# Side-chain edits in a nanobody against an N-acetyltransferase

The target was an N-acetyltransferase from Candidatus Methanosuratincola.

Target sequence: MEVVNTGKAFTIRLSPRSSAELAYHTEMDLIFLDSTYVPKKFRGKGVGSRLVEAAISHAKENGLRVVPVCPFAAEYFKKHPEHNGMLAQ

Starting nanobody, numbered sequentially along the chain: QVQLAESGGGLVQPGGSLRLSCSASGGLDSFLVVGWYRQAPGKQRELVASIIWAVPDLTNYADSVKGRFTISRDNVEKRVYLEMNNLKPEDTAVYYCNAYRGGDSYWGQGTQVTVSS

Predicted structure:
Amino acid sequence: MEVVNTGKAFTIRLSPRSSAELAYHTEMDLIFLDSTYVPKKFRGKGVGSRLVEAAISHAKENGLRVVPVCPFAAEYFKKHPEHNGMLAQ
Amino acid sequence: QVQLAESGGGLVQPGGSLRLSCSASGGLDSFLVVGWYRQAPGKQRELVASIIWAVPDLTNYADSVKGRFTISRDNVEKRVYLEMNNLKPEDTAVYYCNAYRGGDSYWGQGTQVTVSS
């Protein structure tokens, strides 16, 4: 699945009429993972995790620290403590 | 342990104003960032405004609310406010306070704002 960064969201095209997205904003050296949406028929297939992983990669490349605002992103970090160094203090 | 509470929602006519307040059981001053998010029926939850507690001039706003809404903090009462002016029907939503520190994100229960004639 290819993740596209629009400048306001990380997105995955799932079908001609369906996309998943992780909306974000930045302030200073912080990236805020504001909202995650995965269409119901595509849930439970790792799509949301792929979006969070793309956001983490983007943060690493740009010297950003992550604020996991949305519950999905917050839970992702709890399940993947290897990424804890990326969290905003 | 941390409990966030929102207040100040209600029913208002288009063009009206409301002020939302957010508090935490131990005060908001231990959090890195506090924000307001909203969710309208059938829509995704979206950022409205955020403020960095220690540097309150560092604020962010959704494009749809710039110039109409102001986020601020009260360093005496340890609260965060959202002043909403010139309200429009599209501002109708449940408004949630969110606070983040040290890897943890906390949400309040939400307060309903309804803008209708």

All structures and binding outcomes described here were computed, and none was measured.

## 1. Aspartate in place of Gly102

Gly102, in the binder's CDR3 loop, grazed target Ala88 and Gln89. With aspartate there, the mutant came out level with the starting design in the prediction. Asp102 only brushed Gln89, probably too lightly to matter, and binder Asn60 gained a hydrogen bond to target His25. The starting design remained the template for further edits.

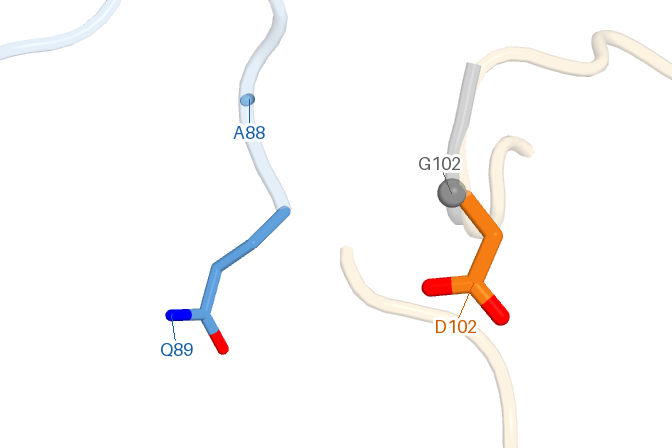
Aspartate (orange) in place of Gly102 (gray), with target Ala88 and Gln89 (blue). In every panel, a dashed line is a polar contact in that particular model; the text counts only contacts that most of the models share.

## 2. Tryptophan in place of Asn98

Asn98 of CDR3 had marginal contact with target Val69. Tryptophan was predicted to be tolerated, without benefit, and was not kept. Its ring lay against target Phe32, Val67 and Val69. Binder Gln44 and Asn60 gained hydrogen bonds, but binder Ser105 lost its bond to the Val69 backbone, so gains and losses may have cancelled.

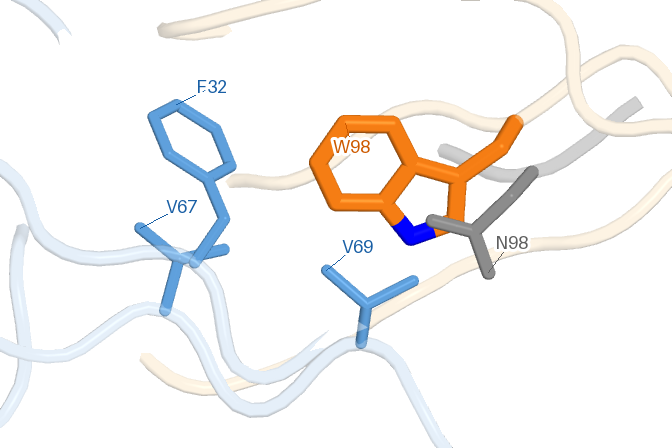
Tryptophan in place of Asn98, with target Phe32, Val67 and Val69.

## 3. Tyrosine in place of Leu32, arginine in place of Tyr100

Leu32 of CDR1 skimmed target Leu30, Ala88 and Gln89. Tyr100 of CDR3 rested on target Val67, Pro68 and Ala88 and hydrogen-bonded to the Ala88 backbone. The double mutant came out behind in the prediction. It docked differently, with Tyr32 against target Phe32 and Arg100 salt-bridged to target Asp29. Neither edit could be blamed alone.

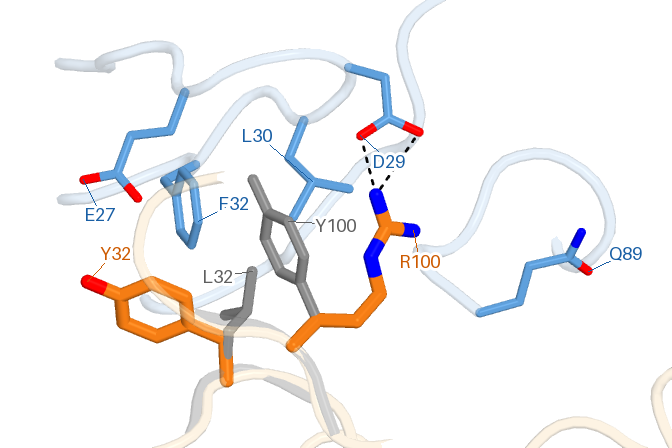
Tyrosine and arginine in place of Leu32 and Tyr100, with the old binder overlaid on the new pose beside target Glu27, Asp29, Leu30, Phe32 and Gln89.

## 4. Glycine in place of Ala54, arginine in place of Val55

Neither original CDR2 residue had lasting contact with the target. Together the edits were predicted to be advantageous, and both entered the template. Gly54 made no persistent contact, Arg55 just reached target Met28, and binder Asn60 gained a hydrogen bond to target Glu27. Loop flexibility or positive charge near this acidic stretch may have helped, but the edits were not separated.

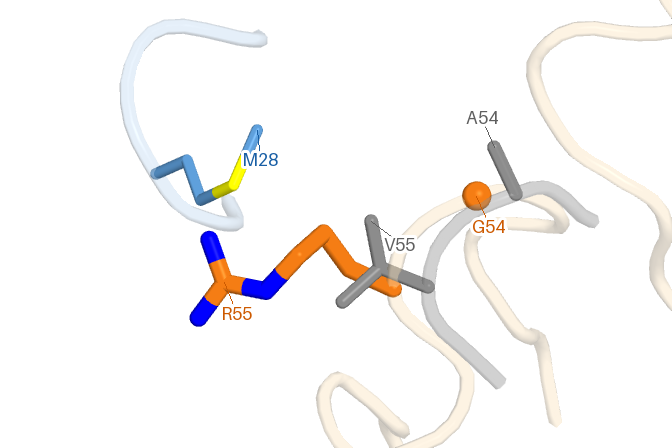
Glycine and arginine in place of Ala54 and Val55, with target Met28.

## 5. Valine in place of Tyr100

This edit removed the binder ring that covered target Val67, Pro68 and Ala88. The mutant was expected to be a far weaker binder than the template. It could not be docked reliably, perhaps because valine is too short to span the patch and has no hydroxyl for the Ala88 backbone.

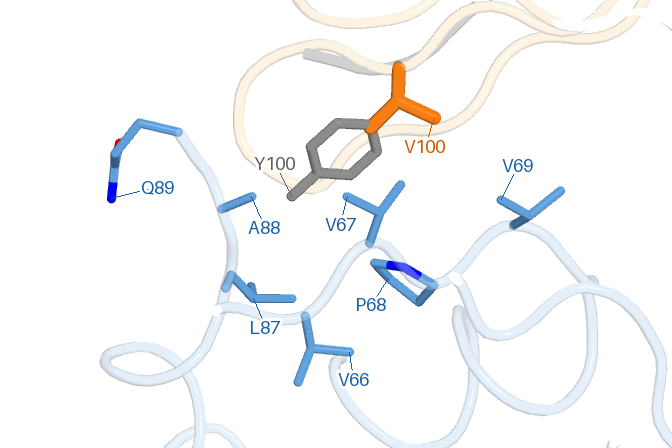
Valine in place of Tyr100, overlaid on the template's pose, with target Val67, Pro68 and Ala88.

## 6. Glycine in place of Tyr100

Glycine left no side chain where binder Tyr100 had met target Val67, Pro68 and Ala88. In the prediction this mutant fell far behind. No dependable pose emerged, which suggested that the tyrosine anchored CDR3, although added backbone flexibility may also have hurt.

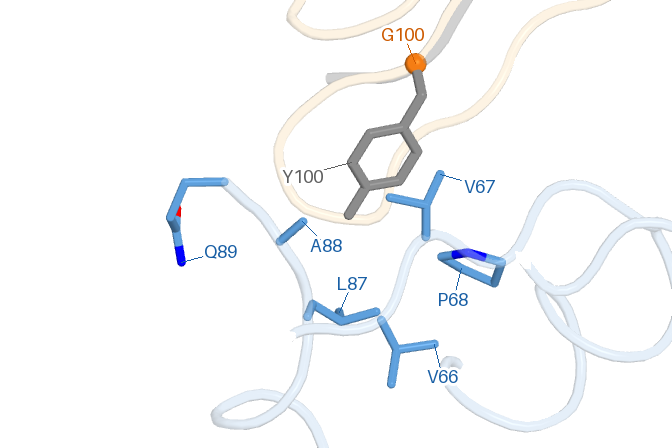
Glycine in place of Tyr100, overlaid on the template's pose, with target Val67, Pro68 and Ala88.

## 7. Serine in place of Leu32

Binder Leu32 made only glancing contact with target Leu30, Ala88 and Gln89. Serine was predicted to be severely damaging. It hydrogen-bonded to the Gln89 backbone, while binder Asn60 lost its bond to target Glu27. Leucine's nonpolar bulk may have supported the binding loops in a way that a small polar group could not.

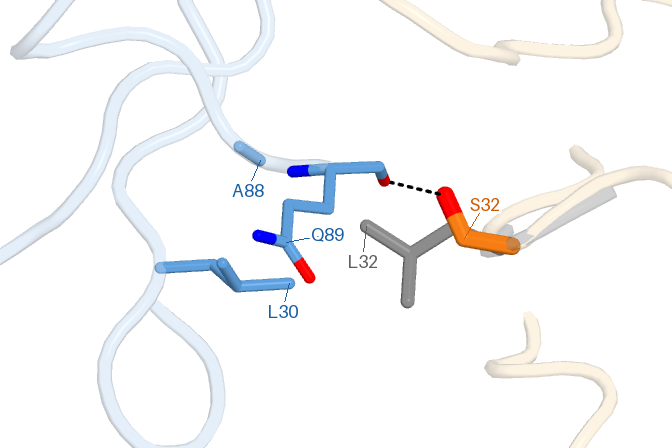
Serine in place of Leu32, with target Leu30, Ala88 and Gln89.

## 8. Leucine in place of Arg55

The template's Arg55 lightly touched target Met28. A weaker binder was expected with leucine. Leu55 settled against Met28, but hydrogen bonds from binder Ser50 to target His25 and binder Asn60 to target Glu27 disappeared. Closer nonpolar contact apparently did not repay the loss of those bonds or of the charge.

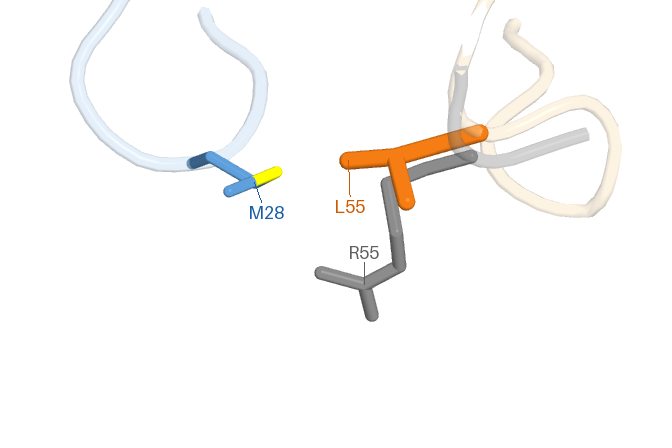
Leucine in place of Arg55, with target Met28.

## 9. Histidine in place of Arg101, leucine in place of Gly103

In CDR3, Arg101 grazed target Gln89, and Gly103 grazed target Leu87 and Ala88. The pair of edits came out far behind in the prediction. His101 had no stable contact, and Leu103 leaned on Leu87. Binder Tyr100 lost its packing against Ala88, and binder Asn60 its bond to target Glu27. Either edit could have distorted the loop.

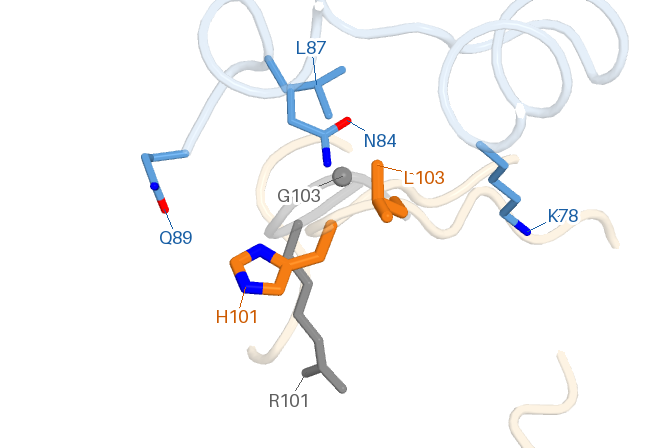
Histidine and leucine in place of Arg101 and Gly103, with target Lys78, Asn84, Leu87 and Gln89.

## 10. Phenylalanine in place of Arg55, tyrosine in place of Thr59

Arg55 and Thr59 of CDR2 brushed target Met28 and Glu27, respectively. Their joint replacement was predicted to be damaging. Neither ring engaged the target steadily. Binder Ile52 gained packing against target Glu27 and Phe32, but binder Ser50 and Asn60 lost their bonds to target His25 and Glu27, possibly the greater cost.

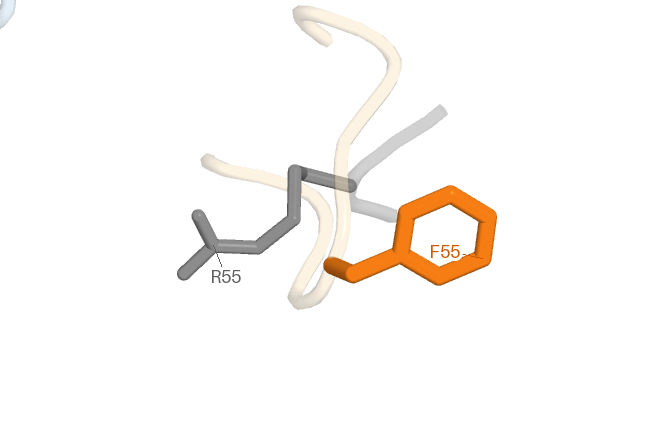
Phenylalanine in place of Arg55, with the old binder overlaid on the new pose and no target residue near enough to draw.

## 11. Arginine in place of Leu58

Leu58 of CDR2 lay against target Glu27 and Met28. The arginine mutant came out ahead in the prediction and became the template. Arg58 kept the Met28 contact and formed a salt bridge with Glu27, so a long chain with a positive tip seemed to suit both neighbors. Binder Ile52 gained packing against target Glu27 and Phe32, and binder Trp107 a hydrogen bond to the target's Val69 backbone. Binder Ser50 and Asn60 gave up contacts around target His25 and Glu27.

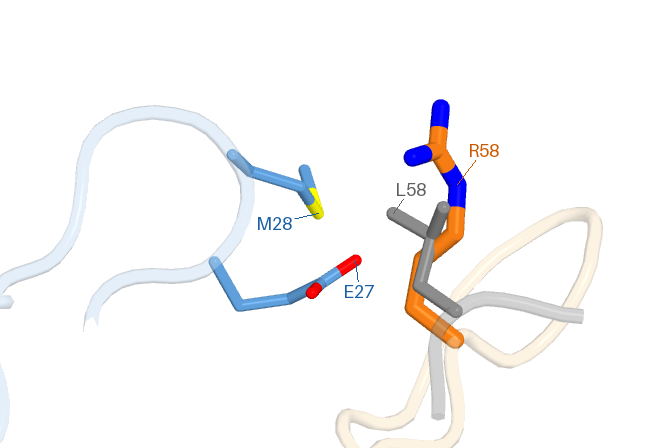
Arginine in place of Leu58, with target Glu27 and Met28.

## 12. Phenylalanine in place of Tyr100

Binder Tyr100 still covered target Val67, Pro68 and Ala88 and bonded to the Ala88 backbone. Phenylalanine was expected to give a weaker binder. The ring retained its packing but the hydrogen bond was gone, implying that tyrosine's hydroxyl made a contribution of its own.

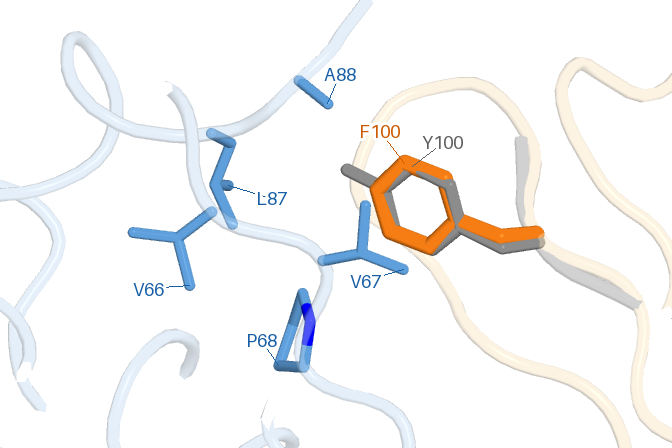
Phenylalanine in place of Tyr100, with target Val67, Pro68 and Ala88.

## 13. Tyrosine in place of Ser105

Ser105 of CDR3 hydrogen-bonded to the backbone of target Val69. The edit was predicted to be highly damaging. The mutant's placement on the target was uncertain, plausibly because a bulky ring could not fit where serine had approached the backbone so closely.

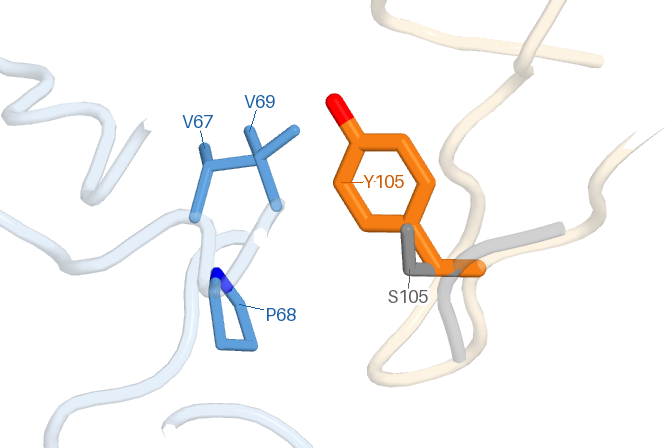
Tyrosine in place of Ser105, with target Val67, Pro68 and Val69.

## 14. Histidine in place of Tyr100

Histidine put a smaller, more polar ring where binder Tyr100 met target Val67, Pro68 and Ala88. The prediction placed this mutant far behind. His100 preserved the packing and the backbone hydrogen bond, and binder Leu32 and Gly103 even gained interactions, so the contacts did not explain the result. Histidine may have been costlier to withdraw from water.

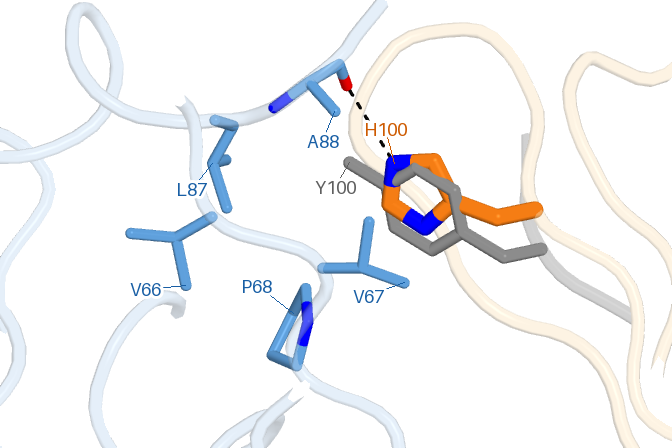
Histidine in place of Tyr100, with target Val67, Pro68 and Ala88.

## 15. Tyrosine in place of Ile52, tryptophan in place of Gly102

Ile52 of CDR2 sat against target Glu27 and Phe32, while binder Gly102 had no consistent contact. This combination was predicted to be damaging. Tyr52 reached target Glu27, Met28 and Leu30 but left Phe32, and Trp102 scarcely met target Gln89. Binder Asn60 gained packing against Glu27, while binder Arg45 lost its backbone hydrogen bond to target Ser35. Either ring might have been responsible.

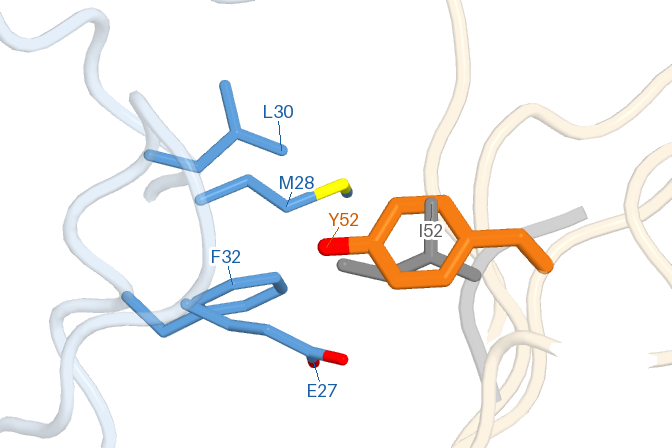
Tyrosine in place of Ile52, with target Glu27, Met28, Leu30 and Phe32.

## 16. Phenylalanine in place of Ile52

Binder Ile52, which touched target Glu27 and Phe32, was here replaced alone. The mutant was expected to be a stronger binder, and the edit was kept. Phe52 held those contacts and extended to target Met28 and Leu30, probably filling this largely nonpolar patch better. Binder Gly102 also gained a backbone-to-backbone hydrogen bond with target Gln89.

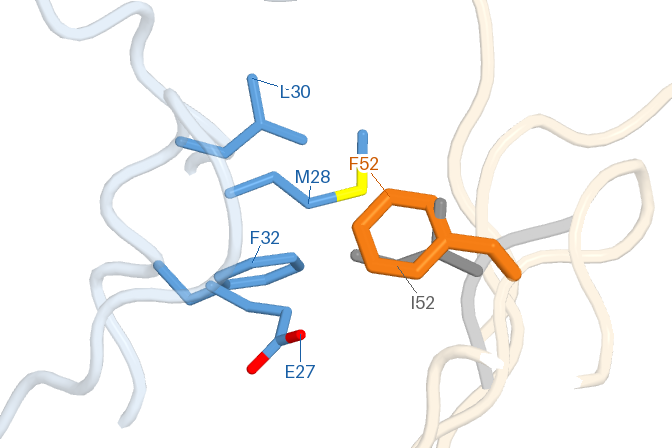
Phenylalanine in place of Ile52, with target Glu27, Met28, Leu30 and Phe32.

## What the predictions favored

Mutant 16, carrying Phe52, Gly54, Arg55 and Arg58, was the best design. It came out far ahead of the start in the prediction, with a confidently modelled interface.

Final sequence: QVQLAESGGGLVQPGGSLRLSCSASGGLDSFLVVGWYRQAPGKQRELVASIFWGRPDRTNYADSVKGRFTISRDNVEKRVYLEMNNLKPEDTAVYYCNAYRGGDSYWGQGTQVTVSS

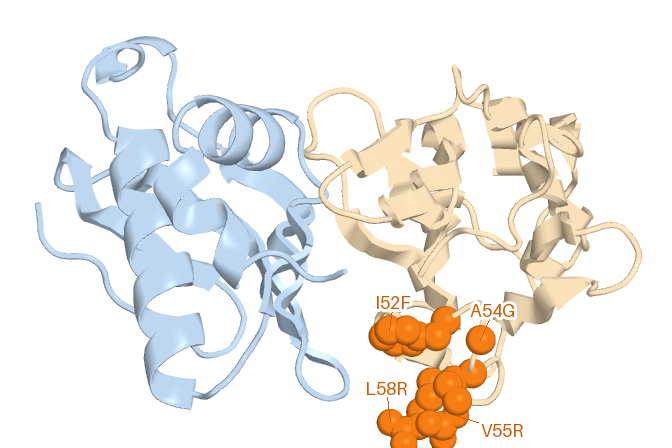
The final complex, with the target pale blue, the binder pale orange and side chains that differ from the start as orange spheres.

The predictions favored tyrosine at binder position 100, with a ring for target Val67 and Pro68 and a hydroxyl for the target's Ala88 backbone. Nearby they favored a small hydrogen-bonding serine at 105 and a nonpolar leucine at 32. In CDR2 they preferred phenylalanine at 52 for the hydrophobic patch, Gly54 together with Arg55, and arginine at 58, although the final model showed Arg58 against target Met28 without its earlier salt bridge.

Unedited binder residues supplied further contacts: Val33 with target Phe32, Tyr37 with target Asp34 and Val69, Gln44 with the target's own Tyr37, Arg45 with target Ser35, Leu47 with target His25, Asp104 with target Lys78, and Trp107 with target Val69.

For the binder, the predictions argued against replacing Tyr100, crowding position 105, making position 32 small and polar, or trading Arg55 for a hydrophobic residue. A new local contact was often not enough when established interactions elsewhere were lost.